Side-chain recognition between a minibinder and Tropheryma whipplei YbeY

The binder covered a stretch of β-sheet on the endoribonuclease YbeY from Tropheryma whipplei, together with adjoining loops and one side of a helix. This surface mixed aromatic and aliphatic side chains with several acidic ones, and the 70-residue minibinder met it with its second and third helices.

Target sequence: MTGLLYLQNSSGYNDCYFKTESLVDFLYRTLFIDKGSYLGVSFITAAEMRDLKIKHFGVNEDSDVLSFPIDEIAPGSENSLVYGVLGDIVVCPETVMRQAVRHPFEHEIYLLVVHGFLHLLGFDHSDAPSKKEMFSLQAKLIEDFFALENLGTPSEEITITPDLRPSLGRI

Starting binder: MKERREVLEELREIAASLPEPDLELNTLIETFERALEKYEEGGKPKYVLSLEWAMRNGRKEIAAKRAAAQ

Predicted starting complex, target first:
Amino acid sequence: MTGLLYLQNSSGYNDCYFKTESLVDFLYRTLFIDKGSYLGVSFITAAEMRDLKIKHFGVNEDSDVLSFPIDEIAPGSENSLVYGVLGDIVVCPETVMRQAVRHPFEHEIYLLVVHGFLHLLGFDHSDAPSKKEMFSLQAKLIEDFFALENLGTPSEEITITPDLRPSLGRI
Amino acid sequence: MKERREVLEELREIAASLPEPDLELNTLIETFERALEKYEEGGKPKYVLSLEWAMRNGRKEIAAKRAAAQ
């Protein structure tokens, strides 16, 4: 990967990147993030994910995605791109496979990357207004990306995703 | 904290030793420096994980560069 997106896979699942590079480019353009901004996306094992959760949150539970923010920037605007070291999104394909019963695994990966990306930009779902704002934007981004890439209409399970999927930390 | 600084110093040494700049390595160094800066500004718990993750990436890159040199 170039210096924009640091993409790595230590999960043992050979083909889990899909269109993640295109998705990140779309997110940067749509949310007005300068293309020189750093973002990491890593795919790891369930054991590694569990270790992260135990070591740093004190909970013994599985997660499908975690976010590690650094600069805590917010989206820019048409006239003002924002630059920053966004941080990292860490995805566990094994956990995702268990959750993607009614829609393609590929689509779930996109959901988690979008969700983690919004967390890096300071969105959260800690109360009802924040949840509505974040999930409304998440659904719109997913719908627009699917249209852009001719992926069809995303399932309602993806666009009306309850927050029970990710135990995301913005640490 | 001594160990984290040692990883960062090794990354810098490797970057300085290369005949041509390595954009990915320099970006990784910048990321590590920013994570360390954020942690040191207030020690917020959320940045502990960001720094640990940056260190993991740094160690992987050190190992990769050392293997390539052999």
């Amino acid at each position: 990967m170039t210096g924009l997106l640091y993409l790595q896979n230590s999960s043992g699942y050979n083909d889990c990147y899909f269109k993640t590079e295109s998705l990140v480019d779309f997110l940067y353009r749509t949310l007005f993030i300068d293309k020189g901004s750093y973002l990491g996306v890593s795919f790891i094992t369930a054991a590694e994910m569990r270790d992260l959760k135990i070591k740093h949150f004190g909970v013994n539970e599985d997660s499908d995605v975690l976010s590690f923010p650094i600069d805590e920037i917010a989206p820019g605007s048409e006239n003002s791109l924002v630059y920053g070291v966004l941080g990292d999104i860490v995805v566990c394909p094994e956990t995702v496979m268990r959750q993607a019963v009614r829609h393609p695994f590929e689509h779930e990966i996109y959901l988690l990357v979008v969700h983690g990306f919004l967390h890096l930009l300071g969105f959260d779902h800690s109360d009802a207004p924040s949840k509505k704002e974040m999930f409304s934007l998440q659904a719109k981004l997913i719908e627009d990306f699917f249209a852009l890439e001719n992926l069809g209409t995303p399932s309602e399970e993806i666009t009306i995703t309850p927050d029970l999927r990710p135990s995301l930390g913005r640490i | 904290m001594k160990e984290r600084r040692e990883v960062l110093e090794e990354l810098r040494e490797i970057a300085a030793s290369l005949p041509e700049p390595d954009l990915e390595l320099n970006t990784l160094i910048e990321t590590f420096e920013r994570a360390l800066e954020k942690y040191e500004e207030g020690g917020k718990p959320k940045y502990v994980l960001s720094l640990e993750w940056a260190m993991r990436n740094g160690r992987k890159e050190i190992a990769a560069k050392r293997a390539a040199a052999q």

All structures and binding outcomes described here were computed, not measured. Each trial edited the working design, the best binder up to that point.

1. E30V replaced a second-helix glutamate that only grazed target Y83 and V85. The modelled interface improved, and the edit was kept. Valine rested against target Y38, suggesting that a small nonpolar group suited this ring better than a carboxylate.

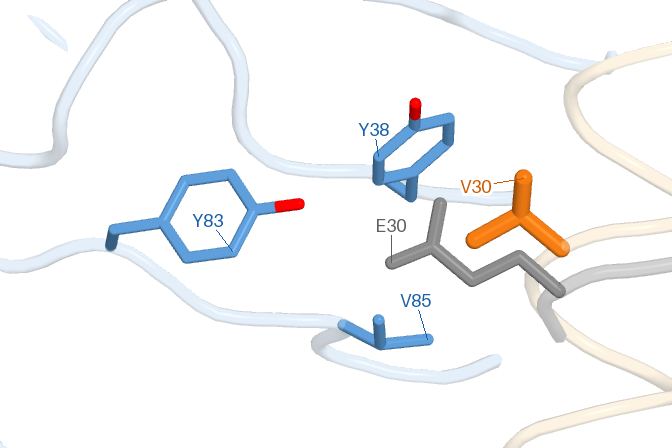
E30V near target Y38, Y83 and V85, with the old side chain gray, the new one orange and target residues blue. Throughout, dashed lines are the polar contacts of just the one model drawn; the text counts only contacts that most of the models share.

2. W53M and E61D altered the third helix, where tryptophan covered target S42, L52, F68, D88 and V90, and glutamate brushed target Y6. The pair was predicted to be deleterious and was dropped. The binder could not be placed reliably, leaving the cause unresolved.

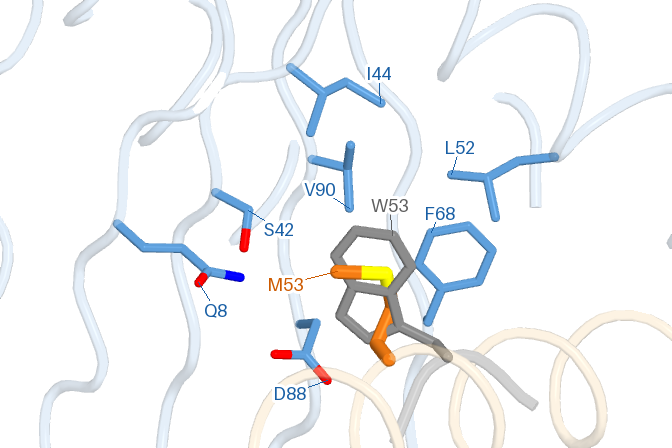
W53M amid target S42, L52, F68, D88 and V90.

3. L49A shortened a third-helix leucine lying against target H56 and F68, while R56M replaced an arginine paired with target E48. Together they improved the modelled interface and entered the working design. Alanine retained both partners, methionine skimmed target L52, and binder K60 took over the salt bridge, perhaps making the arginine dispensable.

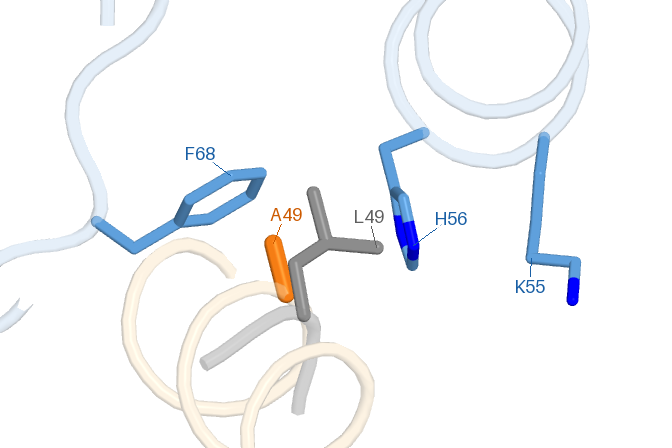
L49A beside target K55, H56 and F68.

4. A35L enlarged a second-helix alanine touching target I70. The modelled interface deteriorated sharply, so alanine stayed. Leucine still met I70, but binder T27 lost target Y6 and binder V30 lost target Y38, as though the added bulk had displaced the helix.

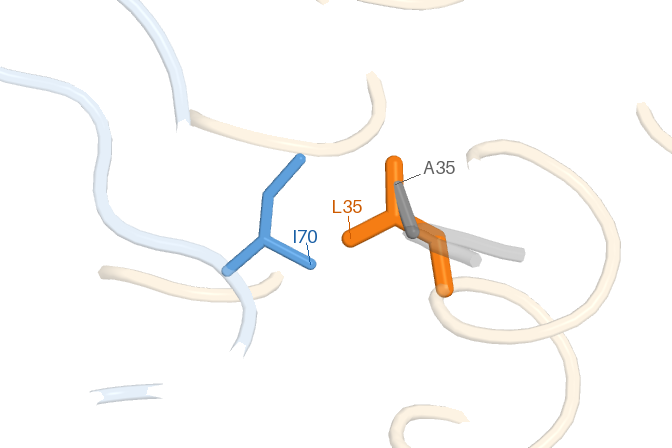
A35L facing target I70.

5. E61L removed the charge from a residue at the fringe of target Y6. It was predicted to be deleterious and was discarded. Leucine found no lasting partner, and binder Y47 lost packing against target E72. This edge position may have preferred a polar group.

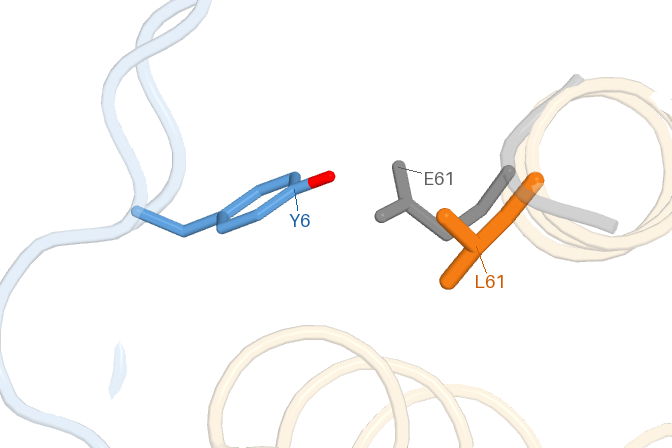
E61L near target Y6.

6. T31I changed a second-helix threonine resting on target V85. The modelled interface improved, and isoleucine was adopted. It reached target L39 as well as V85, probably filling a nonpolar recess more fully. Elsewhere, binder E61 gained a hydrogen bond to target Y6.

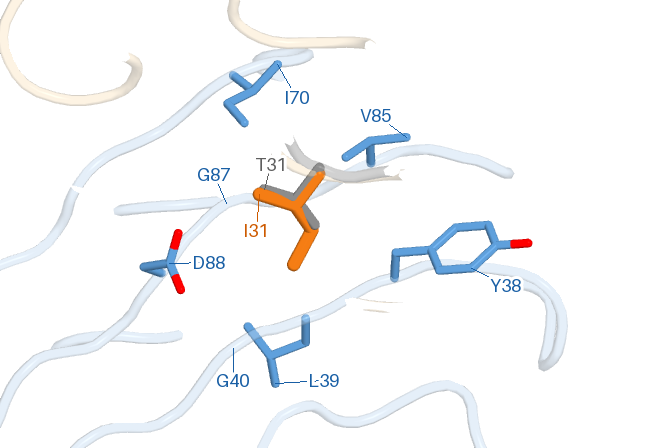
T31I among target Y38, L39, I70 and V85.

7. I31V trimmed that contact with target L39 and V85, and K60E reversed a charge lying loosely near target Q8, S10 and E48. Predicted to be deleterious, the pair was set aside. Valine exchanged L39 for target Y38, while glutamate only brushed Q8. Poorer filling or repulsion from E48 could have been responsible.

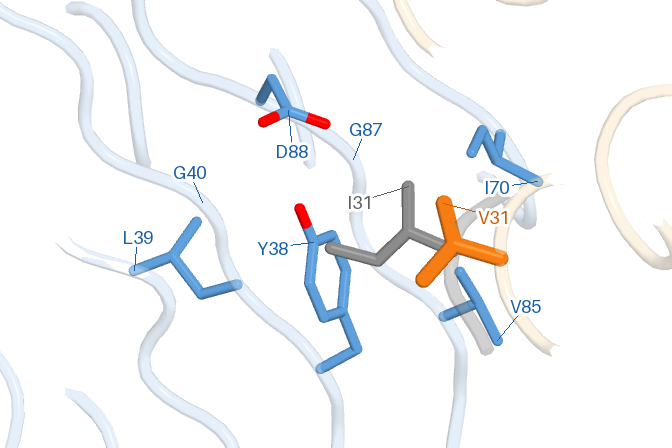
I31V with target Y38, L39 and V85.

8. R34Y replaced an arginine that touched target I70 and V85 and formed a salt bridge with D71; Y47K replaced a tyrosine that lay against target I70 and hydrogen-bonded to E72. The modelled interface deteriorated greatly, and neither edit was kept. No dependable binding geometry emerged, possibly because both helices had lost their hold on the same loop.

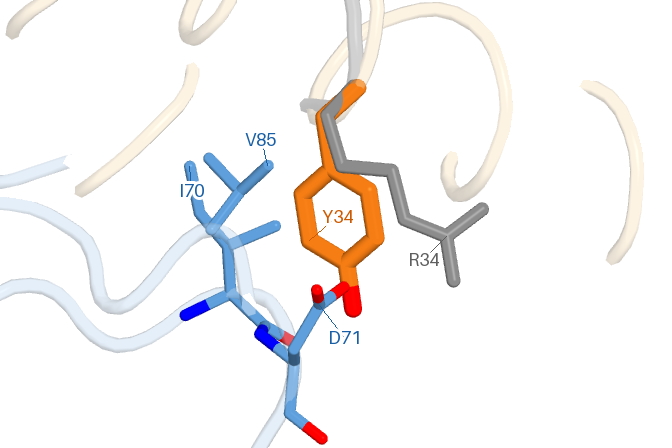
R34Y, laid onto the earlier design's pose, near target I70, D71 and V85.

9. E24Q and T27S altered the early second helix. The glutamate touched target Y6, while the threonine met target L4, L5, Y6 and Y38 and hydrogen-bonded to the G3 backbone. The pair was predicted to be neutral and was not retained. Glutamine added a hydrogen bond to the target L7 backbone, whereas serine kept only L4 and Y38, so gain and loss may have cancelled.

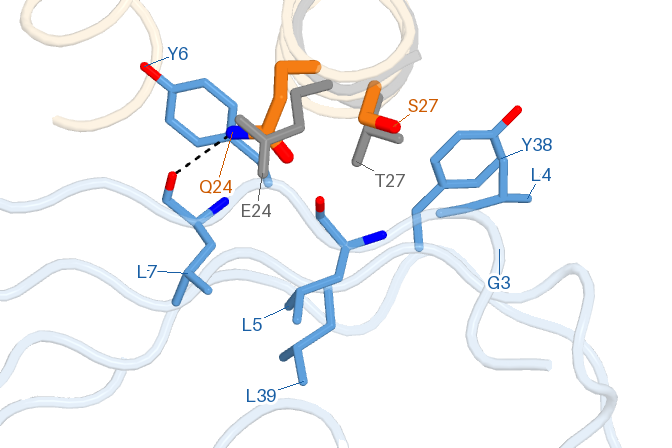
T27S and E24Q along target G3 to L7 and Y38.

10. I31K put a charge where isoleucine met target L39 and V85. It was predicted to be strongly deleterious and was rejected. Lysine formed a salt bridge with target D88 and a hydrogen bond with Y38, but binder L23 and T27 lost target G3. The new bonds probably could not repay the lost packing and the cost of partly burying a charge.

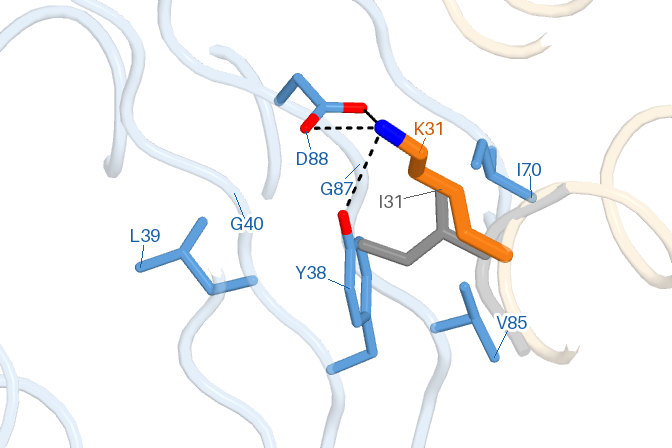
I31K among target Y38, L39, V85 and D88.

11. E24R and E52K reversed two binder charges, the first beside target Y6, the second paired with target K55 and touching H56. The modelled interface deteriorated, and both glutamates stayed. The Y6 and H56 contacts survived, but the salt bridge vanished and binder T27 slipped off target L4, L5 and Y6. Repulsion from K55 plausibly contributed.

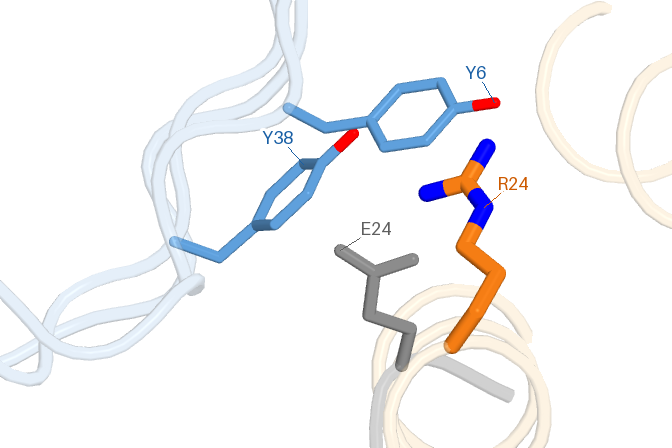
E24R near target Y6 and Y38, with the old binder laid onto the new pose.

12. L28W enlarged a second-helix leucine set against target Y6. The modelled interface deteriorated markedly, so leucine remained. Tryptophan still touched Y6, but binder L23 and T27 lost target G3, and T27 also lost L5. The large ring may have levered this end of the helix away.

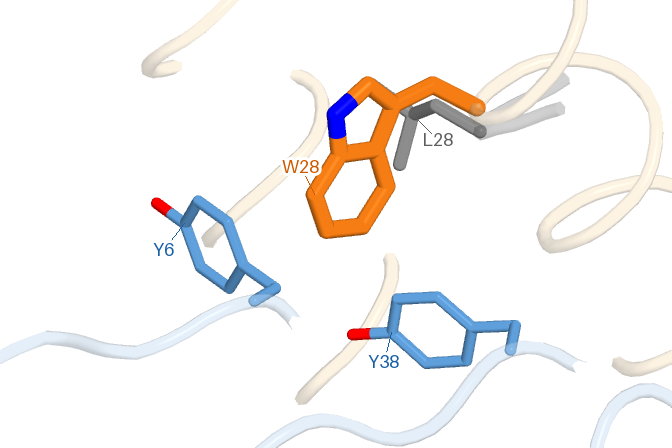
L28W near target Y6 and Y38, with the old binder laid onto the new pose.

13. W53L shrank the residue spanning target S42, L52, F68, D88 and V90. The edit was predicted to be beneficial and was carried forward. Leucine kept F68, D88 and V90, while binder N57 gained a hydrogen bond to target S42, and binder Y47 one to the target I70 backbone. Although some packing around I70 was lost, the smaller side chain may have let the helix settle better.

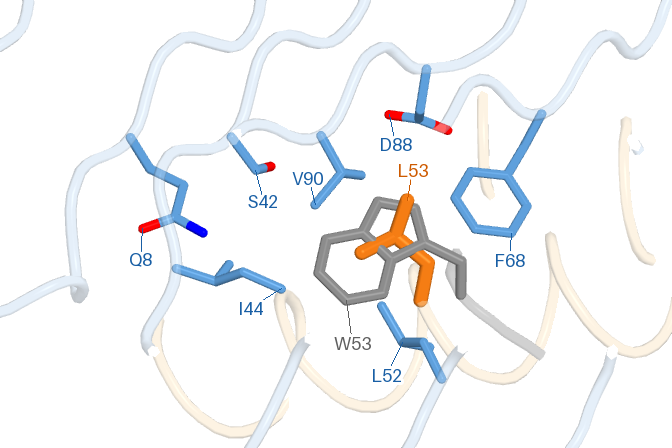
W53L amid target S42, L52, F68, D88 and V90.

14. E52D shortened a glutamate that now touched only target H56. The modelled interface was essentially unchanged, and the working design stood. Aspartate made a salt bridge with target K55 and a hydrogen bond with H56, yet these contacts brought no evident advantage.

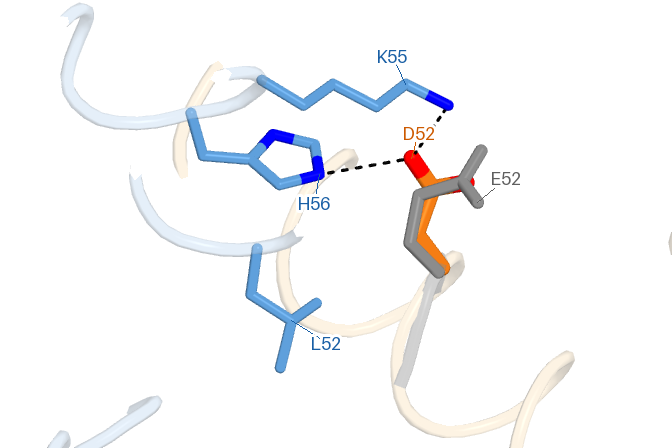
E52D beside target L52, K55 and H56.

15. G42T changed a second-helix glycine with no regular target partner, and E52D again shortened the glutamate beside target H56. The modelled interface improved, and both were kept. Aspartate bonded to target K55 and H56 as before, while threonine stayed out of sustained contact. Since E52D alone had been neutral, G42T apparently mattered, alone or in combination, though its contacts did not explain how.

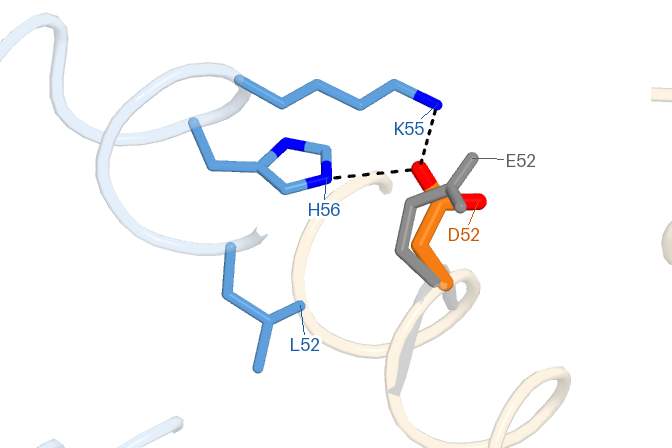
E52D with target L52, K55 and H56.

16. E24Q neutralized a glutamate in glancing contact with target L5, Y6 and L7. It was predicted to be neutral and was left out. Glutamine leaned on Y6 and hydrogen-bonded to the L7 backbone, perhaps merely replacing bonds to water.

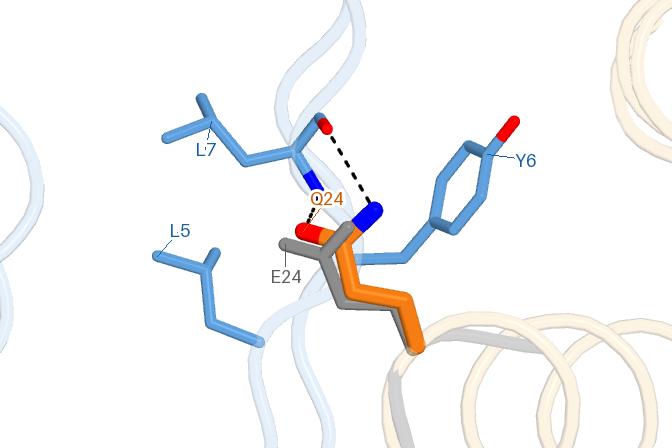
E24Q alongside target L5, Y6 and L7.

17. T27M lengthened the residue nestled among target L4, L5, Y6 and Y38, and D52W replaced the aspartate bonded to target K55 and H56. The combination was predicted to be highly deleterious and was dropped. Both residues kept their neighbours, but the polar bonds at position 52 disappeared and binder I31 lost target L39. Crowding, lost charge pairing or both may have been responsible.

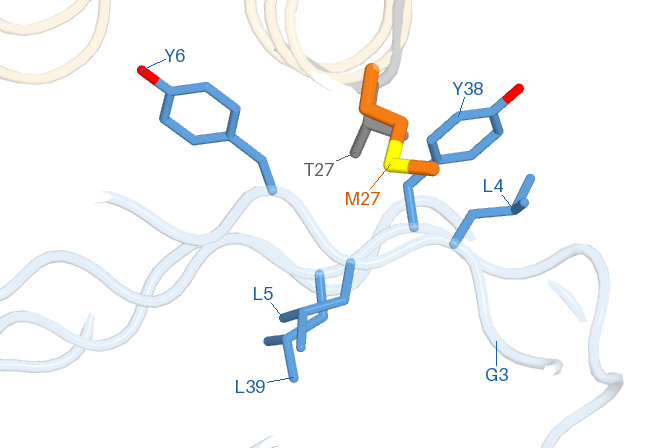
T27M among target L4, L5, Y6 and Y38.

18. Y47R replaced the tyrosine hydrogen-bonded to target E72 and the I70 backbone, and E61V replaced the glutamate bonded to target Y6. The modelled interface deteriorated, and neither was adopted. Arginine paired with E72 and bonded to the target backbone at P69 and I70, but valine left Y6 and only grazed Q8. That loss may have outweighed the gains, consistent with E61L, although the edits were not separated.

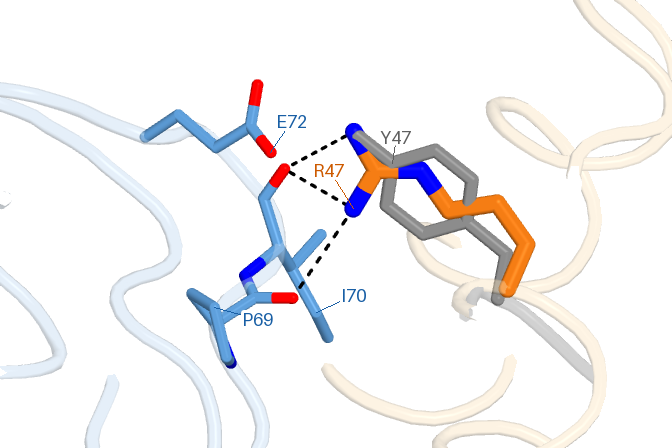
Y47R beside target P69, I70 and E72.

The best design overall carried E30V, T31I, G42T, L49A, E52D, W53L and R56M, and its confidently modelled interface was greatly improved over the start.

Final binder: MKERREVLEELREIAASLPEPDLELNTLIVIFERALEKYEETGKPKYVASLDLAMMNGRKEIAAKRAAAQ

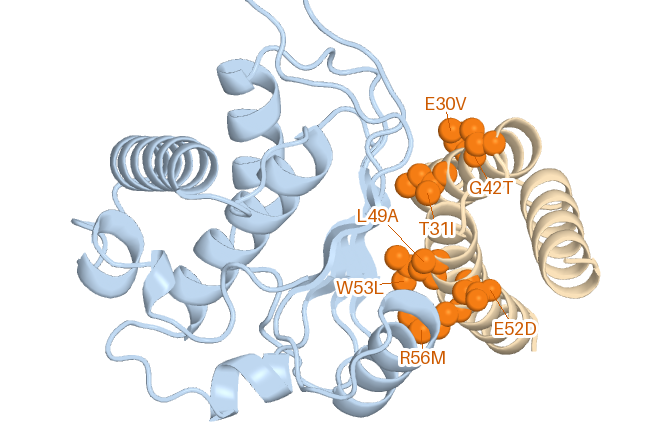
The final complex, with the target pale blue, the binder pale orange and side chains that differ from the start as orange spheres.

On the binder's second helix, the predictions favored closely fitted nonpolar side chains: valine at 30 against target Y38, and isoleucine at 31 against target L39 and V85. On the third, they favored leucine over tryptophan at 53, facing target F68 and V90, and alanine at 49 together with methionine at 56.

Around this core, the favored design placed polar groups opposite complementary partners. Binder R34, K46 and Y47 held the target loop from I70 to E72, an acid at binder position 52 faced target K55 and H56, and binder N57, K60 and E61 bonded to target S42, E48 and Y6, respectively. The predictions disfavored extra bulk at binder positions 28 and 35, lysine at 31 and leucine at 61. Charge reversals at 52 and 60 also appeared best avoided, although each was tested only alongside another edit.